The target is a DUF2442 domain-containing protein from Bacteroidota.

Target sequence: MNTLNKETDKKSNDSIDRLIFEQKLRIKTLHIDKDLDLLLLIFNNGNVLKVKLSDYPRLKEADNSQLLDWQLINGGVGIHWGSLDEDLSLKGFIKTSALNKMMRNLMGQDNDESFVV

Starting antibody Fv, numbered sequentially along each chain: VH: DVQLQESGPSLVKPSQTLSLTCSVTGDSIKNKVWSWIRKFPGNRLEYMGYVFTPRYPFYNPSLKSRISITRDTSKNQYYLDLNSVTTEDTATYYCANLSLGYWGQGTLVTVSA VL: DIVLTQSPATLSVTPGNSVSLSCRASQSVIDFFHWYQQKSHESPRLLIKYVSTRASGIPSRFRGRGRGTRFRLSINSVETEDFGMYFCQQGLELPDTFGGGTKLEIK

Co-folded model of the target and the binder:
């Protein structure tokens, strides 16, 4: 691992790590709506992160019974789907969501209310 | 500066629906979860549920299909409906955002014939 | 549901003395555990969040500690404004649950 990659990862990780470990951001529960391509993460501070199921290949291909078979990891630092053998971290959700929002903004497609049911 | 205020009837007859409104000022109710909690005589507190959007609420299983929590973002309000009430539903009802520490003043609802 | 058991139910104290309140959870809540105060004719007020972090405006005489299933709230040198009800709350698993309360009253 070269020094530049470590510094870049350290910067990003420090910001998100502060949210998770200093400010104790955790997934408290979630809602899944396959028809709307939606995974809603409800956080312990009452905020919500909206995630596309289709951004995650194993979730995209899963049926409803497989999607409902989830458990929180370590009080909400991640989610485990037992029947899919899939673990996704809160940190990963935040990173992916921030990148996707930046891409939508660059393409002029950002509408923060239109994708909430 | 965020304030929550309950409104609704103080007396409801058994078998009727208890309907309450929470008016929120000082912040938007969008993109956050908002809860109802009740306190029974004898100081027992019960978490009733939350609403985020109309499609994605949480309801305490102890209340089963009797409870509905909805919202109206244009009025910055959210609502509690509790069906088929009995005298055991007599309580002080609070709207709240627990994670932020915001509570309404509470409204006593008495269920009596 | 996670059951929270508070003790004692009533605690009588002379102002200036110190007290400690206990709350036990039926299973671990990690550190997703909070304390509330409720005075007569007032709404609940968040005192301590995440076991030990005082909420904004809460005096340093209020201190929380614990981990997992056993938690305590200490009030050093109780003041007359501290009398009232105290509730513990877990926020790890829905539905959130509360303890039965401890009434702090003047001796």
């Amino acid at each position: 691992m070269n020094t530049l990659n470590k510094e870049t990862d350290k910067k990003s990780n420090d910001s998100i790590d502060r949210l998770i470990f200093e400010q104790k951001l955790r997934i408290k529960t979630l809602h899944i709506d396959k028809d709307l391509d939606l995974l809603l993460l409800i956080f312990n501070n009452g905020n919500v992160l909206k995630v596309k199921l289709s951004d995650y290949p194993r979730l995209k291909e899963a049926d409803n019974s497989q999607l409902l078979d989830w458990q929180l990891i370590n009080g909400g630092v991640g989610i485990h789907w037992g029947s899919l053998d899939e673990d996704l971290s809160l940190k990963g959700f935040i990173k992916t969501s921030a990148l996707n929002k930046m891409m939508r903004n660059l393409m002029g497609q950002d509408n923060d209310e239109s994708f909430v049911v | 500066d965020v304030q929550l205020q309950e409104s609704g009837p103080s007396l409801v007859k058994p078998s009727q629906t208890l309907s309450l409104t929470c008016s929120v000022t000082g912040d938007s109710i969008k993109n956050k979860v908002w809860s109802w909690i009740r306190k029974f005589p004898g100081n027992r507190l019960e978490y009733m549920g939350y609403v985020f959007t109309p499609r994605y609420p949480f309801y305490n299983p102890s209340l089963k299909s009797r409870i509905s929590i909805t919202r109206d973002t244009s009025k910055n309000q959210y609502y509690l409906d509790l069906n088929s009430v009995t005298t055991e539903d007599t309580a002080t009802y609070y709207c709240a955002n627990l994670s932020l520490g915001y509570w309404g003043q509470g409204t006593l609802v008495t269920v009596s014939a | 549901d996670i059951v929270l058991t508070q003790s004692p139910a009533t605690l009588s104290v002379t102002p200036g003395n110190s007290v400690s309140l206990s709350c036990r959870a039926s299973q671990s809540v990690i550190d997703f555990f909070h304390w509330y105060q409720q005075k007569s004719h007032e709404s609940p007020r968040l005192l301590i969040k995440y076991v030990s972090t005082r909420a904004s405006g809460i005096p340093s005489r209020f201190r929380g500690r614990g981990r997992g299933t056993r938690f305590r709230l200490s009030i050093n040198s109780v003041e007359t404004e501290d009398f009232g009800m105290y509730f513990c709350q877990q926020g790890l698993e829905l539905p959130d649950t509360f303890g039965g309360g401890t009434k702090l009253e003047i001796k």

All structures and outcomes here are computed rather than measured, with each change in binding reflecting how a prediction rates that variant's interface.

The first step makes light I30Y in CDR-L1, and predicted binding stays about the same. The isoleucine only grazes target Asn74 and Gly75, and the tyrosine finds no lasting partner. With little contact lost and none gained, the starting design remains the template, the best design so far, on which the next mutation is made.

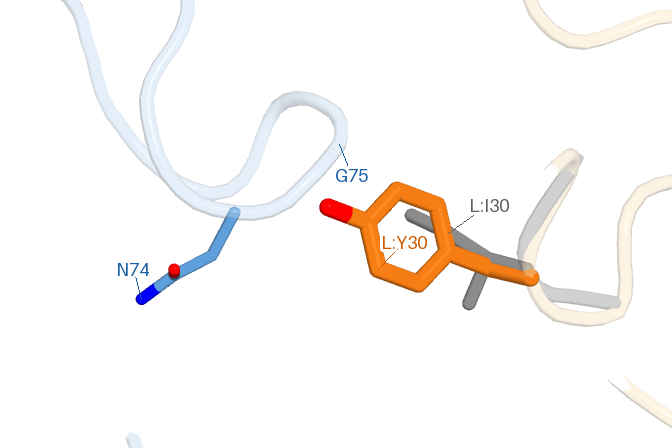
Light I30Y is shown near target Asn74 and Gly75, with the old side chain gray, the new one orange and target residues blue. These views use one predicted model apiece and draw its polar contacts as dashes; the discussion ignores those that don't recur across predictions.

Pairing heavy V33F with heavy S99K brings a large predicted loss. In the template, heavy Val33 rests against target Ile42 and Gly46 and shares a backbone hydrogen bond with Gly46, while heavy Ser99 hydrogen-bonds to the backbone of target Asn45. The variant cannot be placed reliably on the target. Such close approaches to the backbone may leave no room for a ring or a long lysine, though neither mutation can be blamed individually. Both are dropped.

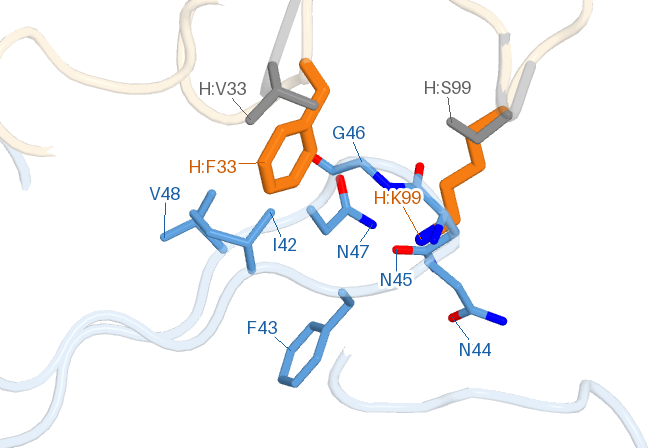
Heavy V33F and S99K are laid onto the template's pose beside the target stretch from Ile42 to Val48.

Next come heavy Y56R and L100D, which the calculation strongly disfavors. Heavy Tyr56 lies across target His31, Asp33, Leu38 and Leu40 and hydrogen-bonds to Asp33, whereas heavy Leu100 merely brushes target Asn45. Arginine could in principle pair with an aspartate, but it is probably a poor substitute for a ring lying on leucines. That is an inference, since two residues change and the variant's position is uncertain. The template stands.

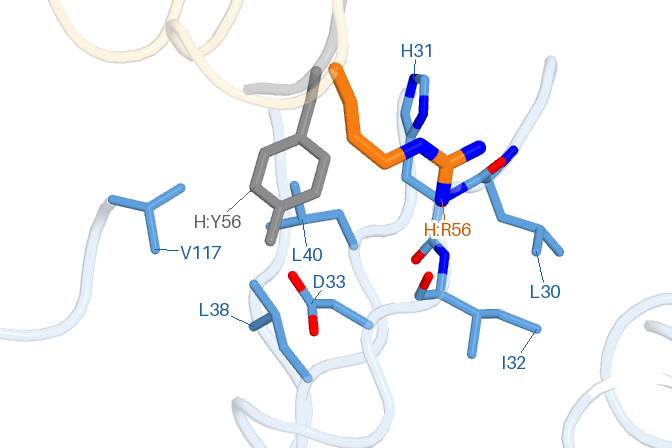
Heavy Y56R is overlaid on the template's pose near target His31, Asp33, Leu38 and Leu40.

Heavy S28T, in CDR-H1, leaves the prediction essentially unchanged. Neither serine nor threonine keeps contact with the target, so the added methyl group has little to act on. Elsewhere, a hydrogen bond from the light Gly91 backbone to target Lys28 disappears without evident cost. The mutation is not kept.

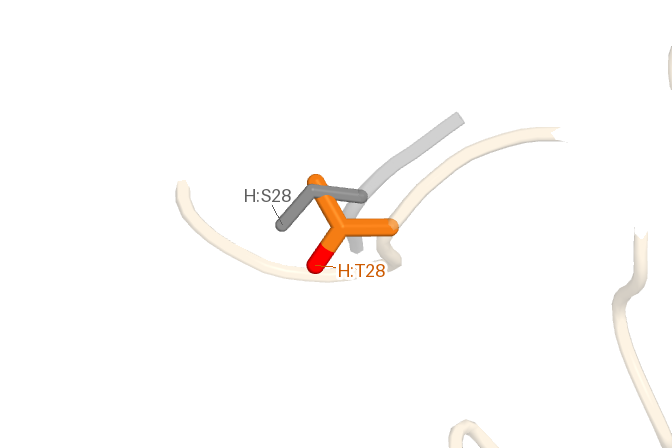
Heavy S28T is shown with no target residue close enough to draw.

Heavy F52S and T53P together come out about even with the template in the calculation. Heavy Phe52 covers target Leu40, Val48 and Lys50, while serine only skims the surface. However, the new proline reaches target Val48, where the threonine had no stable contact, and may make up for some of the missing ring. Heavy Arg55 also gives up its salt bridge to target Asp33 and its contact with Leu36. Neither mutation is carried forward.

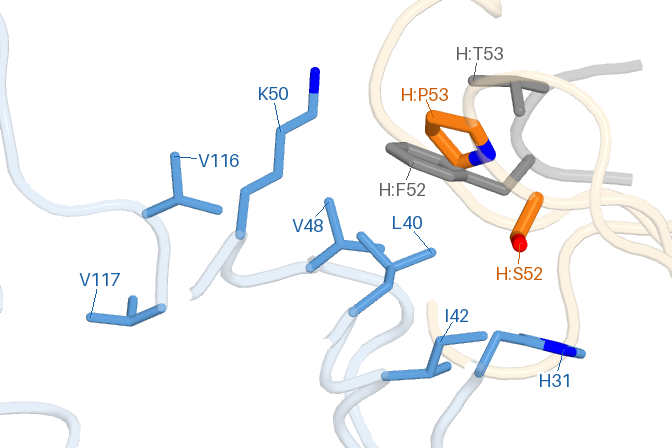
Heavy F52S and T53P appear with target residues including His31, Leu40, Ile42, Val48 and Lys50.

Light F32V gives a predicted loss. The phenylalanine leans against target Arg26, and with valine the model no longer settles on a dependable arrangement. A short, branched side chain may fail to reach the arginine. The template keeps its phenylalanine.

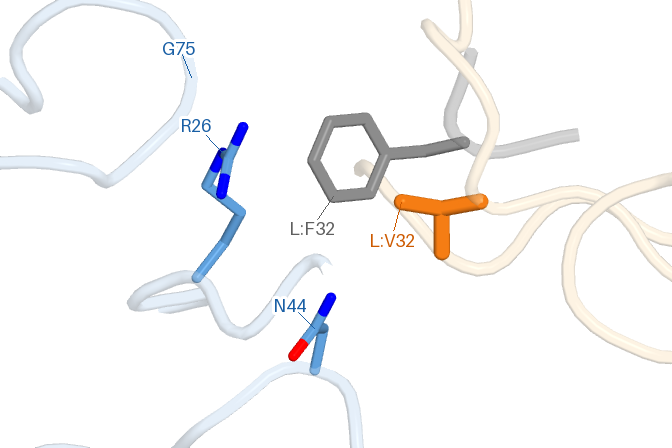
Light F32V is drawn with target Arg26, Asn44 and Gly75.

The following step combines heavy S99A with light F32L and is favored by the calculation. Alanine stays against target Asn45 without the serine's hydrogen bond. Leucine preserves the contact with target Arg26, suggesting that this contact needs reach more than an aromatic ring. Light Ile30 now settles against target Asn74, while heavy Tyr56 loses its packing against target Asp33 and light Gly91 its hydrogen bond to target Lys28. These mixed shifts do not clearly explain the gain. Both mutations enter the template.

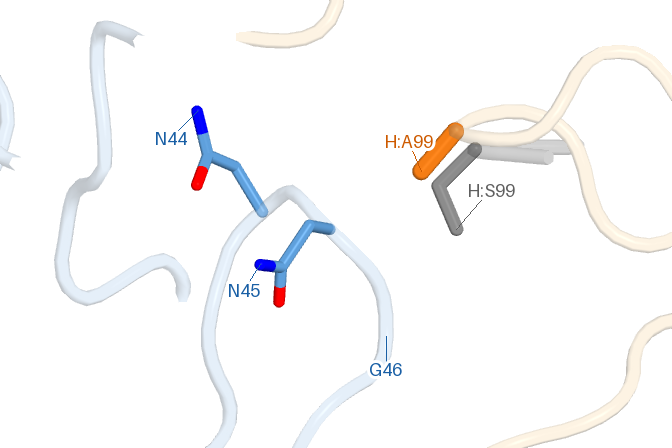
Heavy S99A sits beside target Asn44, Asn45 and Gly46.

Light Y50R with light L94Y is disfavored by the calculation. The arginine still lies against target Lys24 but lacks the tyrosine's hydrogen bond to target Asn44, and it brings like charges together. Light Tyr94 meets target Lys28 and Thr29 just as leucine did. Light Gly91 regains its hydrogen bond, but heavy Val33 loses its hold on target Gly46 and light Ile30 leaves target Asn74. Either mutation might be shifting the whole fit, and both are set aside.

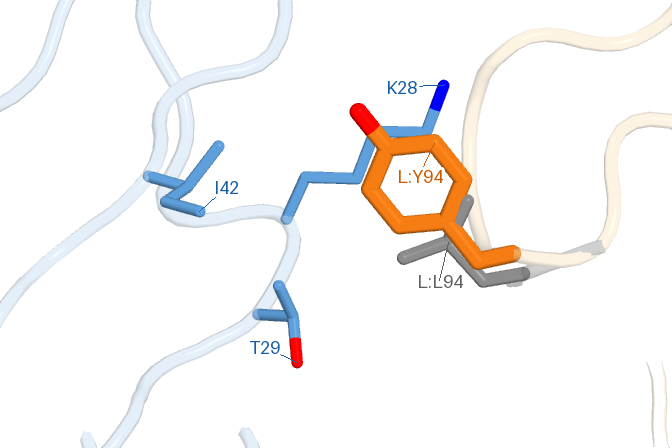
Light L94Y is shown with target Lys28, Thr29 and Ile42.

With heavy F52I and light G91S, the result is a predicted loss. Isoleucine keeps the contact with target Val48 but trades Leu40 for Ile42, while heavy Val33 loses its own contact with that target isoleucine. Light Ser91, like the glycine, has only a glancing contact with target Lys28, and light Leu32 comes away from target Arg26. The cost may lie in these disturbed neighbors, although its source is not isolated. The template is unchanged.

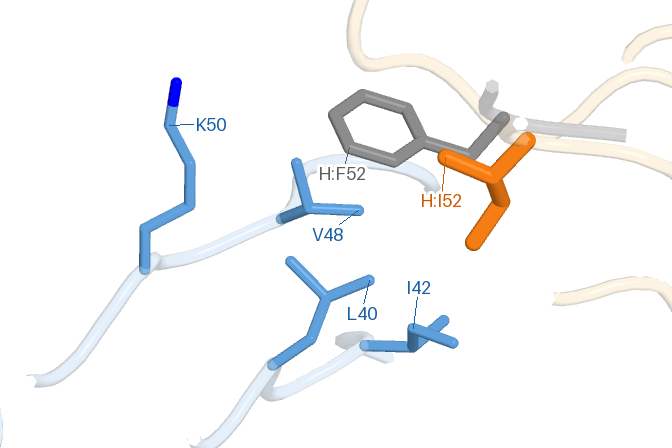
Heavy F52I appears among target Leu40, Ile42, Val48 and Lys50.

Heavy A99S restores the original serine and makes no appreciable predicted difference. Both residues sit against target Asn45, so either small side chain seems acceptable. Because this variant retains light F32L, it points to the leucine as the likelier source of the earlier gain. Alanine stays in the template.

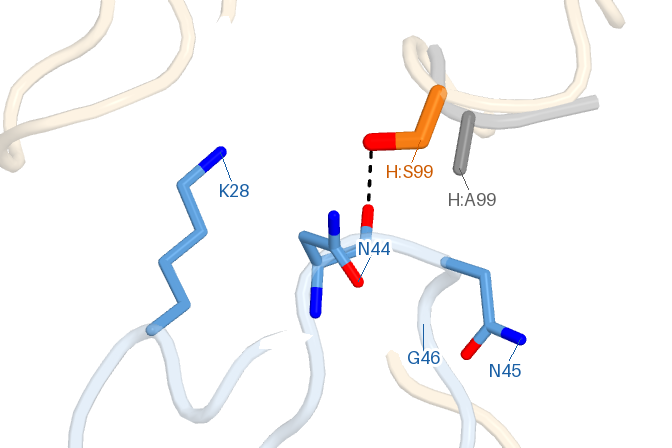
Heavy A99S is drawn near target Lys28, Asn44, Asn45 and Gly46.

Light I30Y returns alongside light D31E, and the pair yields a predicted gain. The tyrosine lies against target Asn74 and Gly75, where isoleucine reached only Asn74. The aspartate formed a salt bridge with target Lys24, and glutamate, one methylene longer, bridges to both Lys24 and Arg26. Heavy Phe52 also picks up target Val117. The earlier neutral result for I30Y hints that glutamate matters, but the template has changed since then and both may contribute. The pair is carried forward.

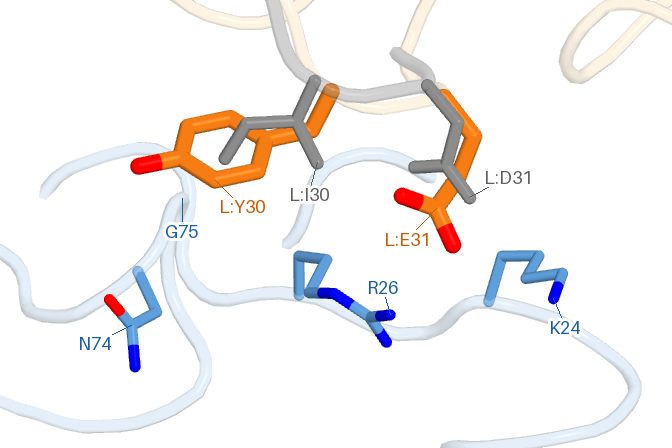
Light I30Y and D31E are shown with target Lys24, Arg26, Asn74 and Gly75.

Heavy F52M and Y56I, both in CDR-H2, lower predicted binding. Methionine retains target Leu40 and Val48 but not Val117. Isoleucine retains target His31 and Leu40 but loses Leu38 and, lacking a hydroxyl, the hydrogen bond to Asp33. Also gone are the links from heavy Val33 to target Ile42, heavy Tyr50 to target His31, and light Glu31 to target Arg26. Hydrophobic character alone appears insufficient for this patch, and the template keeps both rings.

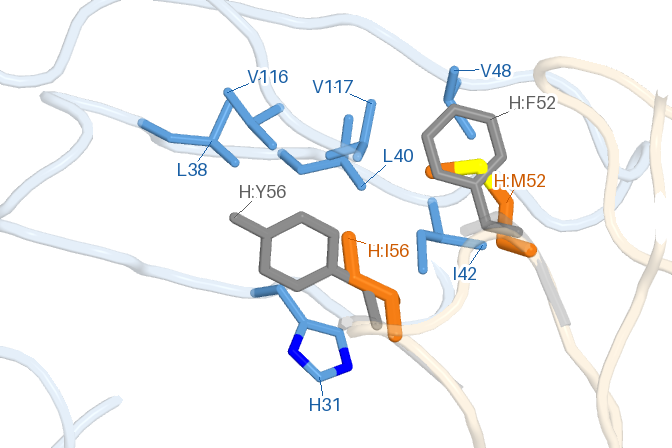
Heavy F52M and Y56I appear with target residues including His31, Leu38, Leu40, Val48 and Val117.

Heavy G101D, in CDR-H3, produces a large predicted gain. Neither glycine nor aspartate makes a persistent target contact, so the effect seems indirect. Nearby heavy Leu98 now nestles against target Lys28 and Gly46, while heavy Phe52 releases target Val117. Replacing a flexible glycine may steady the loop, and negative charge may suit the target's basic residues from a distance, but the contacts establish neither explanation. The mutation joins the template.

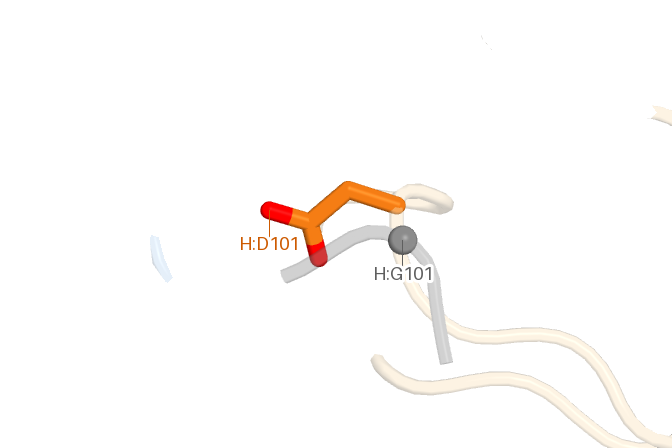
Heavy G101D is shown without target residues, as none is near enough to draw.

Combining heavy K30S with light L32E is neutral in the calculation. Heavy position 30 has no stable contact either way. Light Leu32 rests against target Arg26 and Gly75, whereas glutamate turns to target Asn44 and hydrogen-bonds with it. Light Glu31 loses its salt bridge to target Arg26, and heavy Phe52 gains contact with target Lys50. The exchanges appear to balance, and neither mutation is adopted.

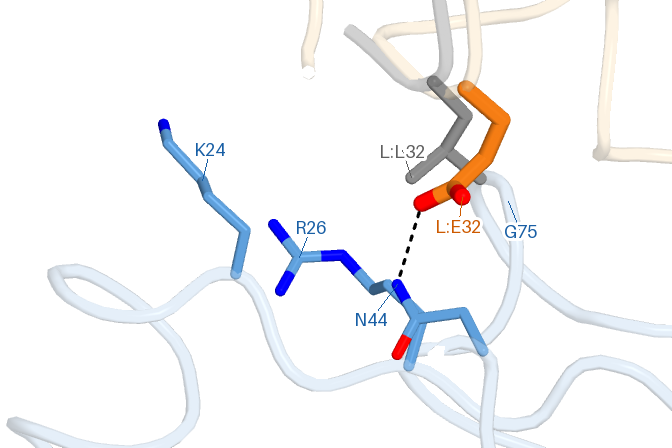
Light L32E is drawn with target Lys24, Arg26, Asn44 and Gly75.

After heavy N31G, predicted binding is about where it was. Both residues make only faint contact with target Gly46 and Val48. Heavy Lys32 gains a hydrogen bond to target Asn47, perhaps offsetting the lost backbone bond between heavy Val33 and target Gly46. The template keeps its asparagine.

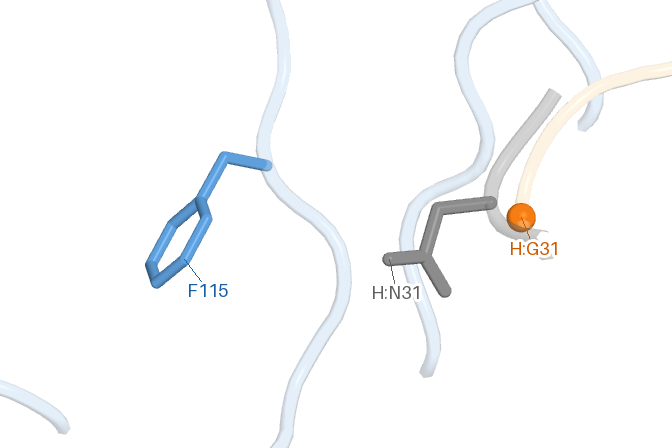
Heavy N31G is shown with target Phe115.

The best design overall is the template formed at the G101D step, carrying heavy S99A and G101D with light I30Y, D31E and F32L. It shows a large predicted gain over the start, and its interface is modelled with confidence.

Final sequence: VH: DVQLQESGPSLVKPSQTLSLTCSVTGDSIKNKVWSWIRKFPGNRLEYMGYVFTPRYPFYNPSLKSRISITRDTSKNQYYLDLNSVTTEDTATYYCANLALDYWGQGTLVTVSA VL: DIVLTQSPATLSVTPGNSVSLSCRASQSVYELFHWYQQKSHESPRLLIKYVSTRASGIPSRFRGRGRGTRFRLSINSVETEDFGMYFCQQGLELPDTFGGGTKLEIK

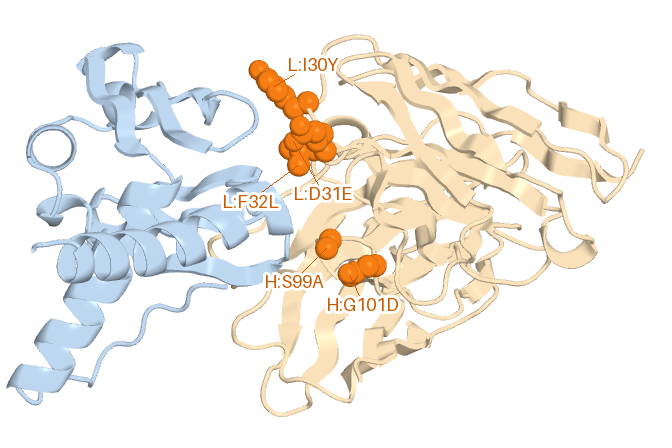
The whole final complex has the target in pale blue, the binder in pale orange and the side chains that differ from the start as orange spheres.

The predictions favor a heavy chain that covers the target's strands with hydrophobic and aromatic side chains. Heavy Val33 fits against target Ile42 and Gly46, heavy Phe52 covers target Leu40 and Val48, and heavy Tyr50 and Tyr56 add hydrogen bonds to target His31 and Asp33, respectively. In CDR-H3 they favor alanine or serine at 99 and aspartate over glycine at 101, with heavy Leu98 against the target.

On the light chain, the calculation prefers acids facing the target's bases: Glu31 toward target Lys24 and Arg26, with the unchanged Asp96 pairing with target Lys28. Light Tyr30 covers target Asn74 and Gly75, light Tyr50 hydrogen-bonds to target Asn44, and light position 32 suits a medium-length side chain, either leucine or apparently glutamate.

The predictions argue against valine at light 32. With less certainty, since the mutations came in pairs, they also argue against bulk at heavy 33 and 99, replacing heavy Tyr56, and a positive charge at light 50 beside target Lys24.